Fitting a nanobody to Gene 42 protein

This site on Gene 42 protein posed a mixed chemical problem. A helix placed acidic side chains beside nonpolar ones, and a nearby strand exposed backbone groups available for hydrogen bonding. A binder had to cover the greasy surface without leaving the charged and polar groups short of partners.

The target sequence: MPQAKVVLPAPNGLDEELMGLAIYKLNELGTLEGNEIGVYTAERPDNVPEDCPDNMVFLEFRASVIPYLGRR

The starting nanobody (VHH): DVQLVESGGGLVQPGGSLRLSCAASGDVSRINILGWYRQAPGKQRELVATIRRSGTTNYADSVKGRFTISRDNAKNTVYLQMNSLRPEDTAVYYCNATIFLSPTRARFYWGQGTLVTVSS

Modelled complex:
């Protein structure tokens, strides 16, 4: 099942501001087909700015890009 | 469960204005983020604007300065004021609600859509 994925720095964990940004970025990747967004702890990406703290927590946001069982 | 009902769409000339409304019902106390999306014929659905419970907003670059999202928490209603409308704003506009189900899951709810046509 293909999923759109976005990894974002989460200095305060998951909050409404971060979820709002994740939704914005997921929508840049394609049409969301499902009803849910999953949130996971992610590894630090290789391409972060050098001024990003070494102890920064990253979260990965995943959303389905095809219907969840709804191809009817 | 949350139900969303949009209204306020219609035909308007370029440069005109419209105000869309979306009334939420059901389990509305759990709604974290309300928003508007649109889908033009032959195009992918795209985000237009979001608003948090706190009133904090985000806008797509294509609508900044022309559209304003607002919410009335007492009425559980979100609005989209659309000014300086252009033909490229023609689309079906969908209301969306996002609920945090848990620290690892959020869920979307969608309305049925309301058509906005900007044409001379």
């Amino acid at each position: 099942m293909p999923q759109a994925k976005v990894v974002l720095p989460a200095p305060n964990g998951l909050d409404e501001e971060l979820m709002g940004l994740a939704i914005y970025k997921l929508n840049e990747l394609g049409t969301l087909e499902g009803n849910e967004i999953g949130v996971y702890t992610a590894e630090r990406p290789d391409n972060v700015p050098e001024d990003c703290p070494d102890n920064m927590v990253f979260l990965e946001f995943r959303a389905s890009v095809i219907p969840y069982l709804g191809r009817r | 469960d949350v139900q969303l009902v949009e209204s306020g769409g219609g035909l308007v000339q370029p440069g005109g204005s419209l105000r869309l409304s979306c009334a939420a019902s059901g389990d509305v106390s759990r709604i974290n983020i309300l928003g508007w999306y649109r889908q033009a014929p032959g195009k992918q659905r795209e985000l237009v604007a979001t608003i948090r419970r706190s009133g904090t907003t985000n806008y797509a670059d294509s609508v900044k300065g022309r559209f304003t999202i607002s919410r009335d928490n007492a009425k559980n209603t979100v609005y989209l004021q659309m000014n300086s409308l252009r033909p490229e704003d023609t689309a079906v506009y969908y209301c969306n609600a996002t609920i945090f189900l848990s620290p690892t899951r959020a869920r979307f709810y969608w309305g049925q859509g309301t058509l906005v046509t900007v044409s001379s």

All structures and binding outcomes described here came from computation, and none was measured. Residues are numbered sequentially along each chain, without an antibody numbering scheme.

In the starting model, the binder's CDR1 and CDR2 loops met the target helix around Glu16, Glu17 and Met19. CDR3 paired with the target backbone between Asn35 and Val39, and the framework reached target Tyr24, Asn27, Thr31 and Leu32. Each mutant was compared with the template, meaning the best design up to that point.

Mutant 1. F100L and A106P changed CDR3. Phe100 had rested on target Asp15, Glu16 and Met19, while Ala106 touched target Met19 and shared a backbone hydrogen bond with Ile37. The mutant was predicted to bind worse and was dropped. The model could not place it reliably. Proline lacks an amide hydrogen and may have disrupted the strand pairing, though the leucine could also have contributed.

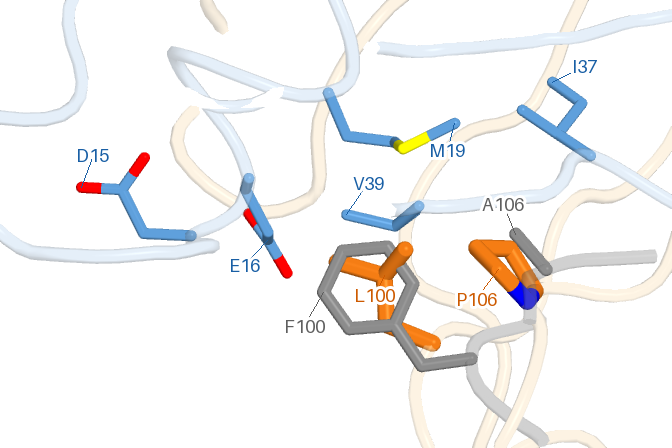
F100L and A106P near target Asp15, Glu16, Met19 and Ile37, with old side chains in gray, new ones in orange and target residues in blue. Dashes in these pictures mark polar contacts in a single prediction; the text counts only contacts that most of the models share.

Mutant 2. R52K replaced a CDR2 arginine that lay against target Glu16 and Glu17, forming a salt bridge with Glu17 and a hydrogen bond to its backbone. Predicted affinity fell sharply, and the template stood. No dependable binding geometry emerged. Since lysine is also positive, charge alone apparently did not satisfy this position.

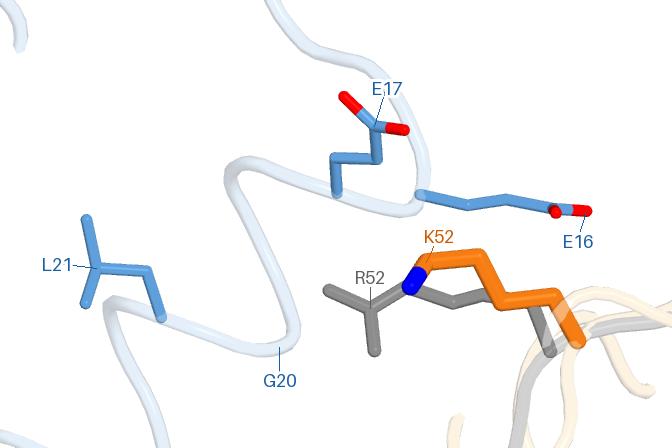
R52K beside target Glu16, Glu17, Gly20 and Leu21.

Mutant 3. T104S and A106S altered residues whose backbones bonded to target Val39 and Ile37, respectively; Ala106 also touched target Met19. The pair came out behind in the prediction and was discarded. Its placement on the target was uncertain. Serine favors strands less than threonine and is more polar than alanine, so either replacement might have been responsible.

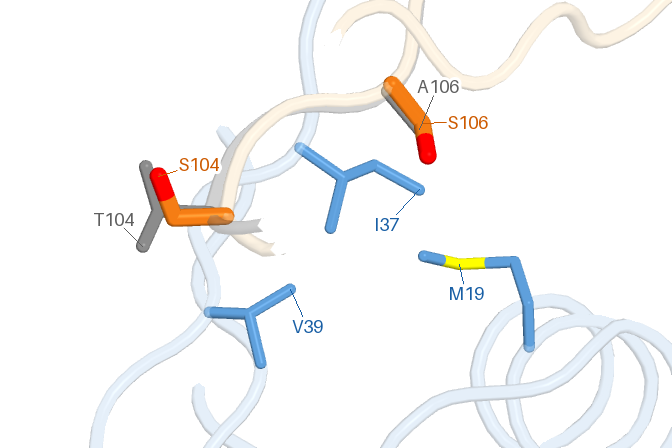
T104S and A106S with target Met19, Ile37 and Val39.

Mutant 4. N58W in CDR2 came with F108L in CDR3. Asn58 had no lasting target contact, whereas Phe108 lay against target Ile23, Leu32, Asn35 and Ile37 and bonded to Asn35 backbone to backbone. Predicted affinity rose, and this mutant became the template. Leu108 kept the backbone bond and the packing with Asn35 and Ile37, Trp58 found no steady partner, and binder Arg52 lost its bond to the target Glu17 backbone. These contacts did not explain the gain.

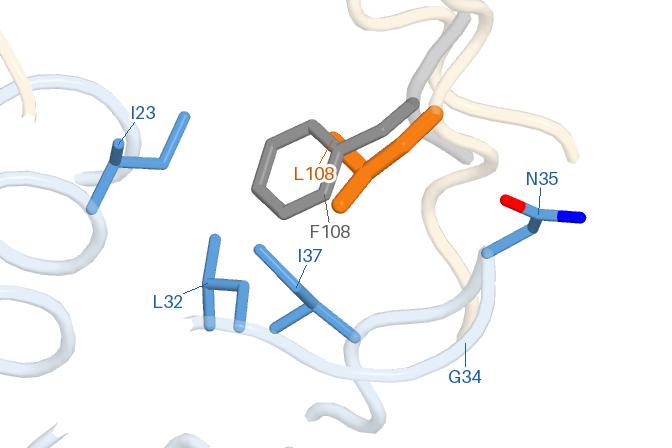
F108L among target Ile23, Leu32, Asn35 and Ile37.

Mutant 5. T104V exchanged a hydroxyl for a methyl group at a residue that met target Val39 through its backbone. By the model, the mutant was less likely to bind, so threonine stayed. The backbone bond survived, leaving the loss unexplained by contacts; perhaps a wholly nonpolar side chain suited this spot poorly.

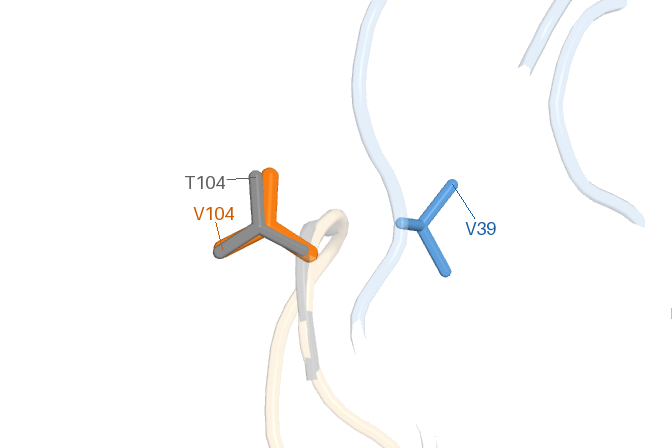
T104V opposite target Val39.

Mutant 6. N32M replaced a CDR1 asparagine that touched target Glu16 and hydrogen-bonded to it. The mutant came out behind in the prediction and was set aside. Methionine still touched Glu16, but its side chain cannot donate a hydrogen bond, a likely cause of the decline. Binder Leu47 also lost contact with target Tyr24, as did binder Phe100 with Glu16.

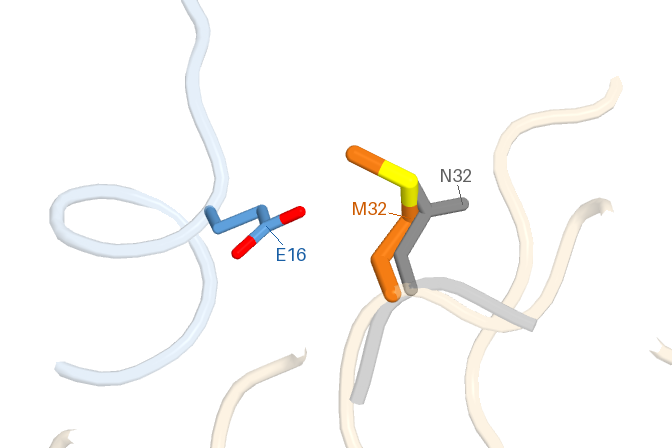
N32M next to target Glu16.

Mutant 7. F100I removed an aromatic ring that, in this template, covered target Leu14, Asp15, Glu16 and Met19. The mutant was predicted to bind better and took over as the template. Ile100 retained all those partners except Asp15. The backbone of binder Ser54 gained a hydrogen bond to Glu16, while binder Asn32 stopped packing against it. A compact, branched side chain may have let the loops settle more comfortably on the helix.

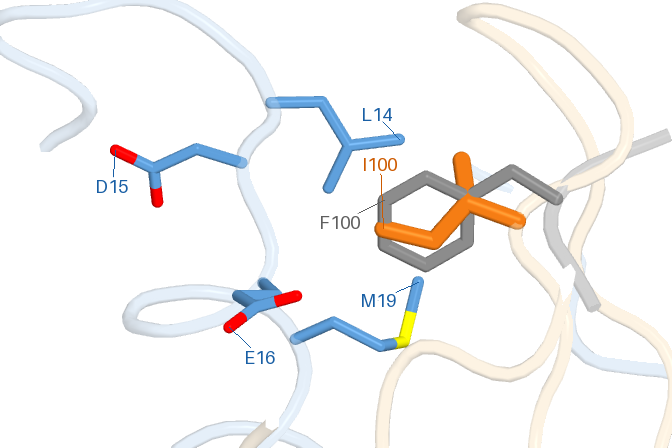
F100I with target Leu14, Asp15, Glu16 and Met19.

Mutant 8. R52N and W58M changed CDR2. Arg52 had contacted target Glu16, Glu17 and Gly20, with a salt bridge to Glu17; Trp58 had no consistent partner. The pair came out ahead in the prediction, and both replacements entered the template. Asn52 touched only Glu16, while Met58 lay across target Gly20, Leu21 and Tyr24. Binder Asn32 and Arg53 gained packing against Glu16, and binder Leu108 lost target Ile37. Flexible methionine plausibly reached a nonpolar patch that tryptophan had missed, but neither replacement was tested alone.

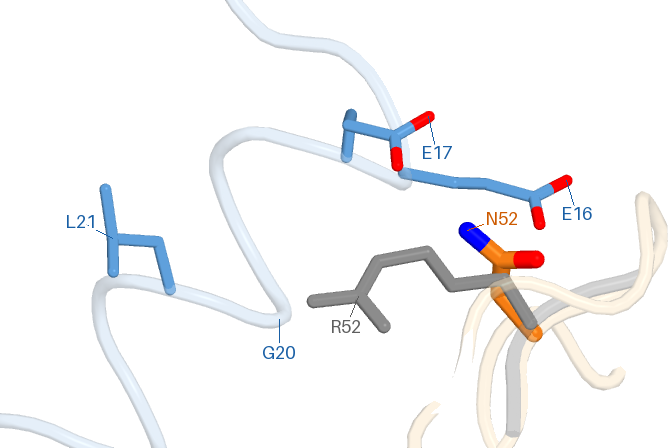
R52N beside target Glu16, Glu17, Gly20 and Leu21.

Mutant 9. N52T put another small polar residue where asparagine had leaned on target Glu16. Predicted affinity was about level, and Asn52 remained. Thr52 kept that contact and hydrogen-bonded to target Glu17, and the binder's Ser54 backbone bonded to Glu16. However, binder Arg53 lost its packing and salt bridge with Glu16, so gains and losses may have cancelled.

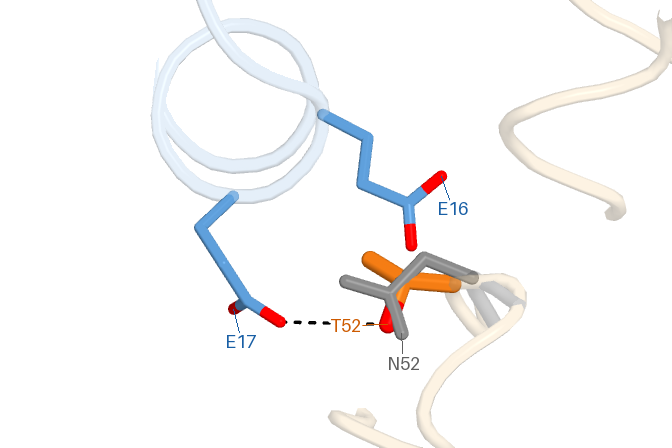
N52T near target Glu16 and Glu17.

Mutant 10. P103E replaced a CDR3 proline that only grazed target Leu14 and Val39. The prediction hardly moved, and the template was unchanged. Glutamate stayed just as peripheral, probably leaving its charge in water.

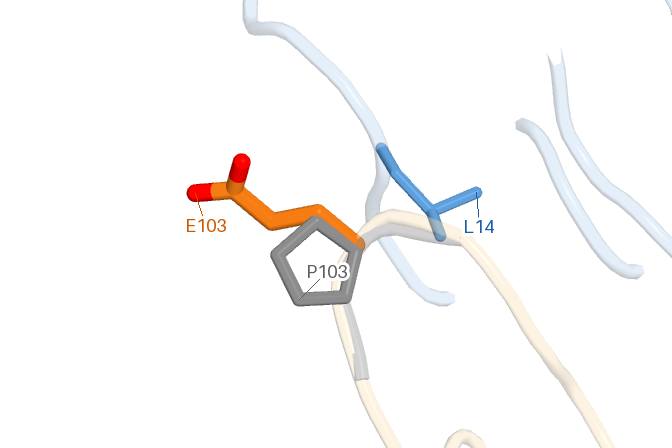
P103E near target Leu14.

Mutant 11. S54K introduced a positive charge where serine had made only glancing contact with target Glu16 and Glu17. The mutant was predicted to bind about as well as the template and was not adopted. Lysine engaged neither glutamate closely, and binder Arg53 lost its salt bridge to Glu16. Simply adding charge near an acidic patch seemed to offer little.

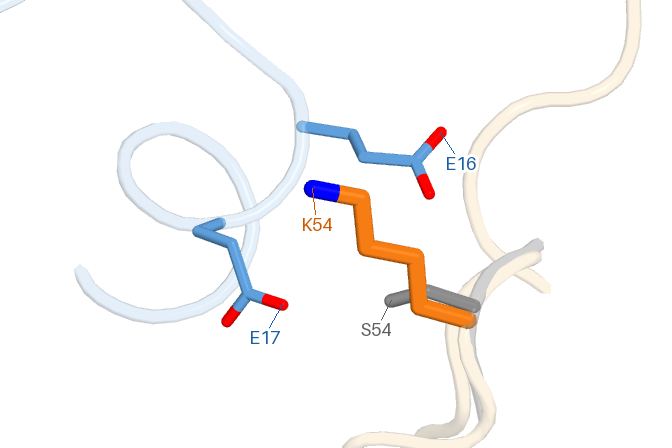
S54K alongside target Glu16 and Glu17.

Mutant 12. N32K placed lysine where asparagine had packed against target Glu16 and hydrogen-bonded to it. Predicted affinity fell, so Asn32 was retained. Despite its complementary charge, lysine scarcely met Glu16. Together with N32M, this suggested a need for a short side chain with a well-placed hydrogen bond donor.

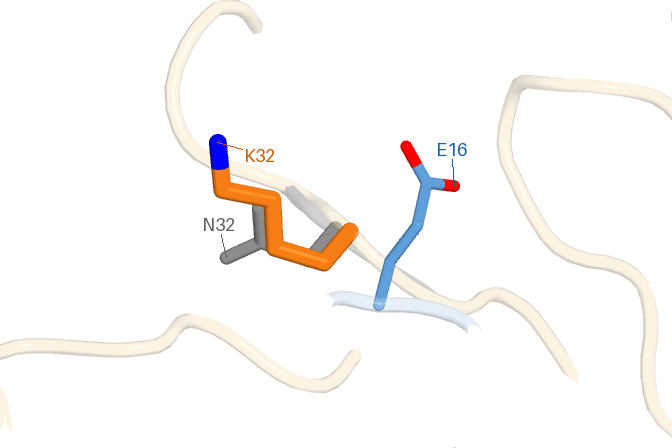
N32K next to target Glu16.

Mutant 13. N32K was combined with I100V, replacing the asparagine bonded to target Glu16 and shortening the isoleucine that covered target Leu14, Glu16 and Met19. The model made this mutant less likely to bind, and it was dropped. Lys32 again only brushed Glu16, and Val100 held only Met19. Binder Ile33 gained target Gly20 and Ile23, but binder Arg53 lost its salt bridge. Valine may have been too short, although N32K alone could account for the result.

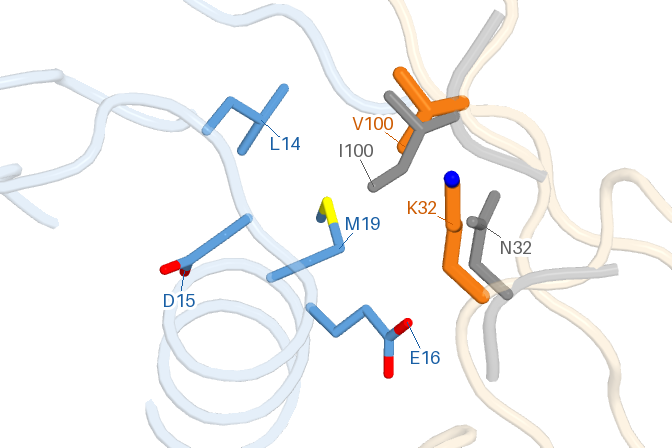
N32K and I100V with target Leu14, Asp15, Glu16 and Met19.

Mutant 14. R105Q and R107H replaced CDR3 arginines, the former in a salt bridge with target Glu36 and the latter against target Asn35. The mutant came out roughly even in the prediction, leaving the template in place. Gln105 hydrogen-bonded to Glu36, while His107 touched both target residues and bonded to the Asn35 backbone. Polar contacts could apparently stand in for the charge pair.

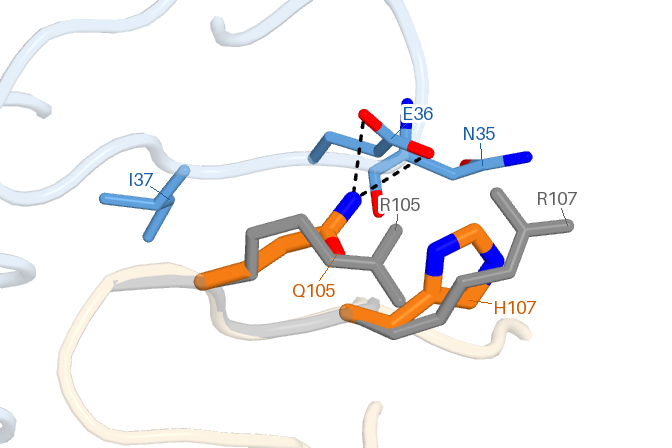
R105Q and R107H along target Asn35, Glu36 and Ile37.

Mutant 15. M58K and I100L altered the methionine on target Gly20, Leu21 and Tyr24 and the isoleucine on target Leu14, Glu16 and Met19. The mutant was predicted to bind worse, and neither replacement was kept. Lys58 reached the same patch, while Leu100 lost Glu16. The cost may have come from a charge near nonpolar surface, from leucine's different branching, or from both.

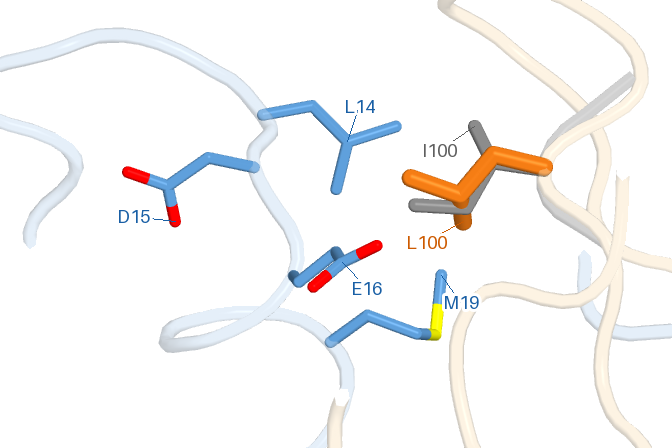
I100L with target Leu14, Asp15, Glu16 and Met19.

Mutant 16. I33Y and M58K replaced the CDR1 isoleucine touching target Met19 and the methionine spanning target Gly20, Leu21 and Tyr24. This pair came out far behind in the prediction and was rejected. The model found no convincing bound arrangement. Because the previous mutant also carried Lys58 and suffered less, crowding by the bulky tyrosine was a reasonable suspect.

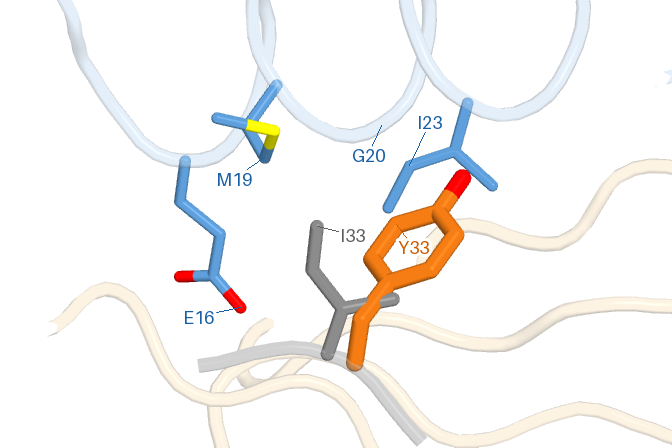
I33Y among target Glu16, Met19, Gly20 and Ile23.

Mutant 17. I33D was paired with L108F, which restored the original phenylalanine. Ile33 had touched target Met19, and Leu108 had packed and formed a backbone bond with target Asn35. Predicted affinity fell steeply, and the template held. Phe108 recovered its starting contacts, while Asp33 exchanged Met19 for target Ile23. Target Glu16 lost hydrogen bonds from binder Asn32 and Arg53, though it gained others from Ser54. Aspartate seemed the likelier cause, since it brought negative charge to a greasy part of an acidic helix.

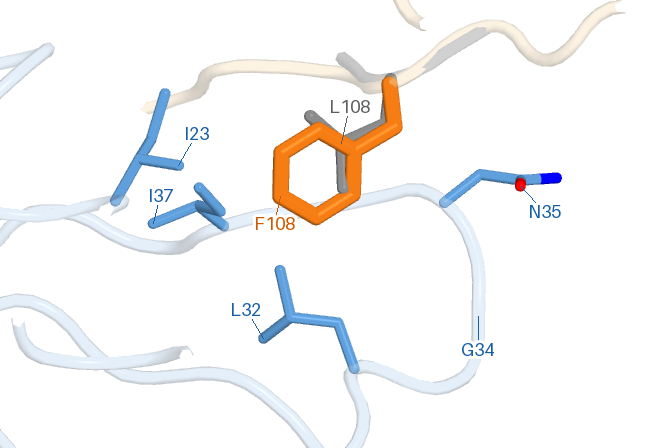
L108F among target Ile23, Leu32, Asn35 and Ile37.

Mutant 18. T104I and R107T changed the threonine whose backbone paired with target Val39 and the arginine resting on target Asn35. By the model, binding became less likely, and the mutant was not carried forward. Ile104 preserved the backbone bond, but Thr107 hardly reached Asn35. That lost packing may have mattered, as may a nonpolar residue at position 104, echoing T104V.

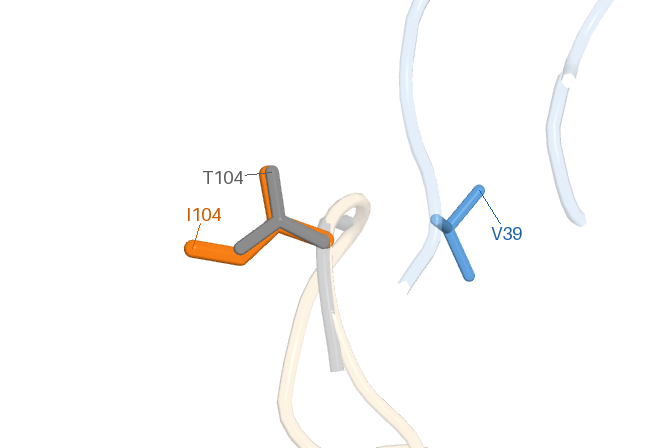
T104I opposite target Val39.

The best design overall was mutant 8, which differed from the start by R52N, N58M, F100I and F108L. It was predicted to bind far better than the starting nanobody, and its interface was modelled with confidence.

Its sequence: DVQLVESGGGLVQPGGSLRLSCAASGDVSRINILGWYRQAPGKQRELVATINRSGTTMYADSVKGRFTISRDNAKNTVYLQMNSLRPEDTAVYYCNATIILSPTRARLYWGQGTLVTVSS

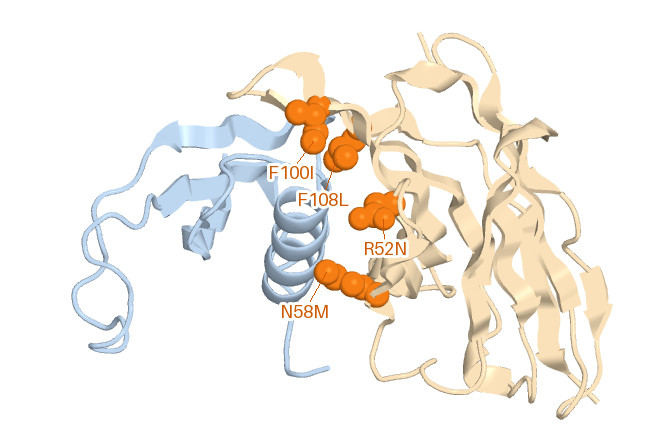
The whole final complex, with the target in pale blue, the binder in pale orange and side chains that differ from the start as orange spheres.

The predictions favored a binder that surrounded target Glu16 with well-placed polar groups: asparagine at position 32, a small polar residue such as asparagine or threonine at 52, and Arg53 alongside. On the helix's nonpolar surface, they favored medium-sized hydrophobic side chains, with Ile33 and Ile100 against target Met19 and Met58 across target Gly20, Leu21 and Tyr24. Binder Thr104, Ala106 and Leu108 supplied the backbone pairing with target Val39, Ile37 and Asn35. The preferences at 33, 58, 106 and 108, and the move to a small residue at 52, rested on paired replacements and were less certain. Framework residues Tyr37, Gln44, Arg45 and Leu47 also lined the interface but were never varied, while binder positions 54, 103, 105 and 107 tolerated the polar replacements tried.

The predictions argued against long side chains at binder position 32, lysine at 52 and nonpolar residues at 104. More tentatively, they disfavored bulk or negative charge at 33, lysine at 58, leucine or valine at 100, and proline or serine at 106. Although the site was acidic, the model favored side chains of suitable size and polarity over added positive charge.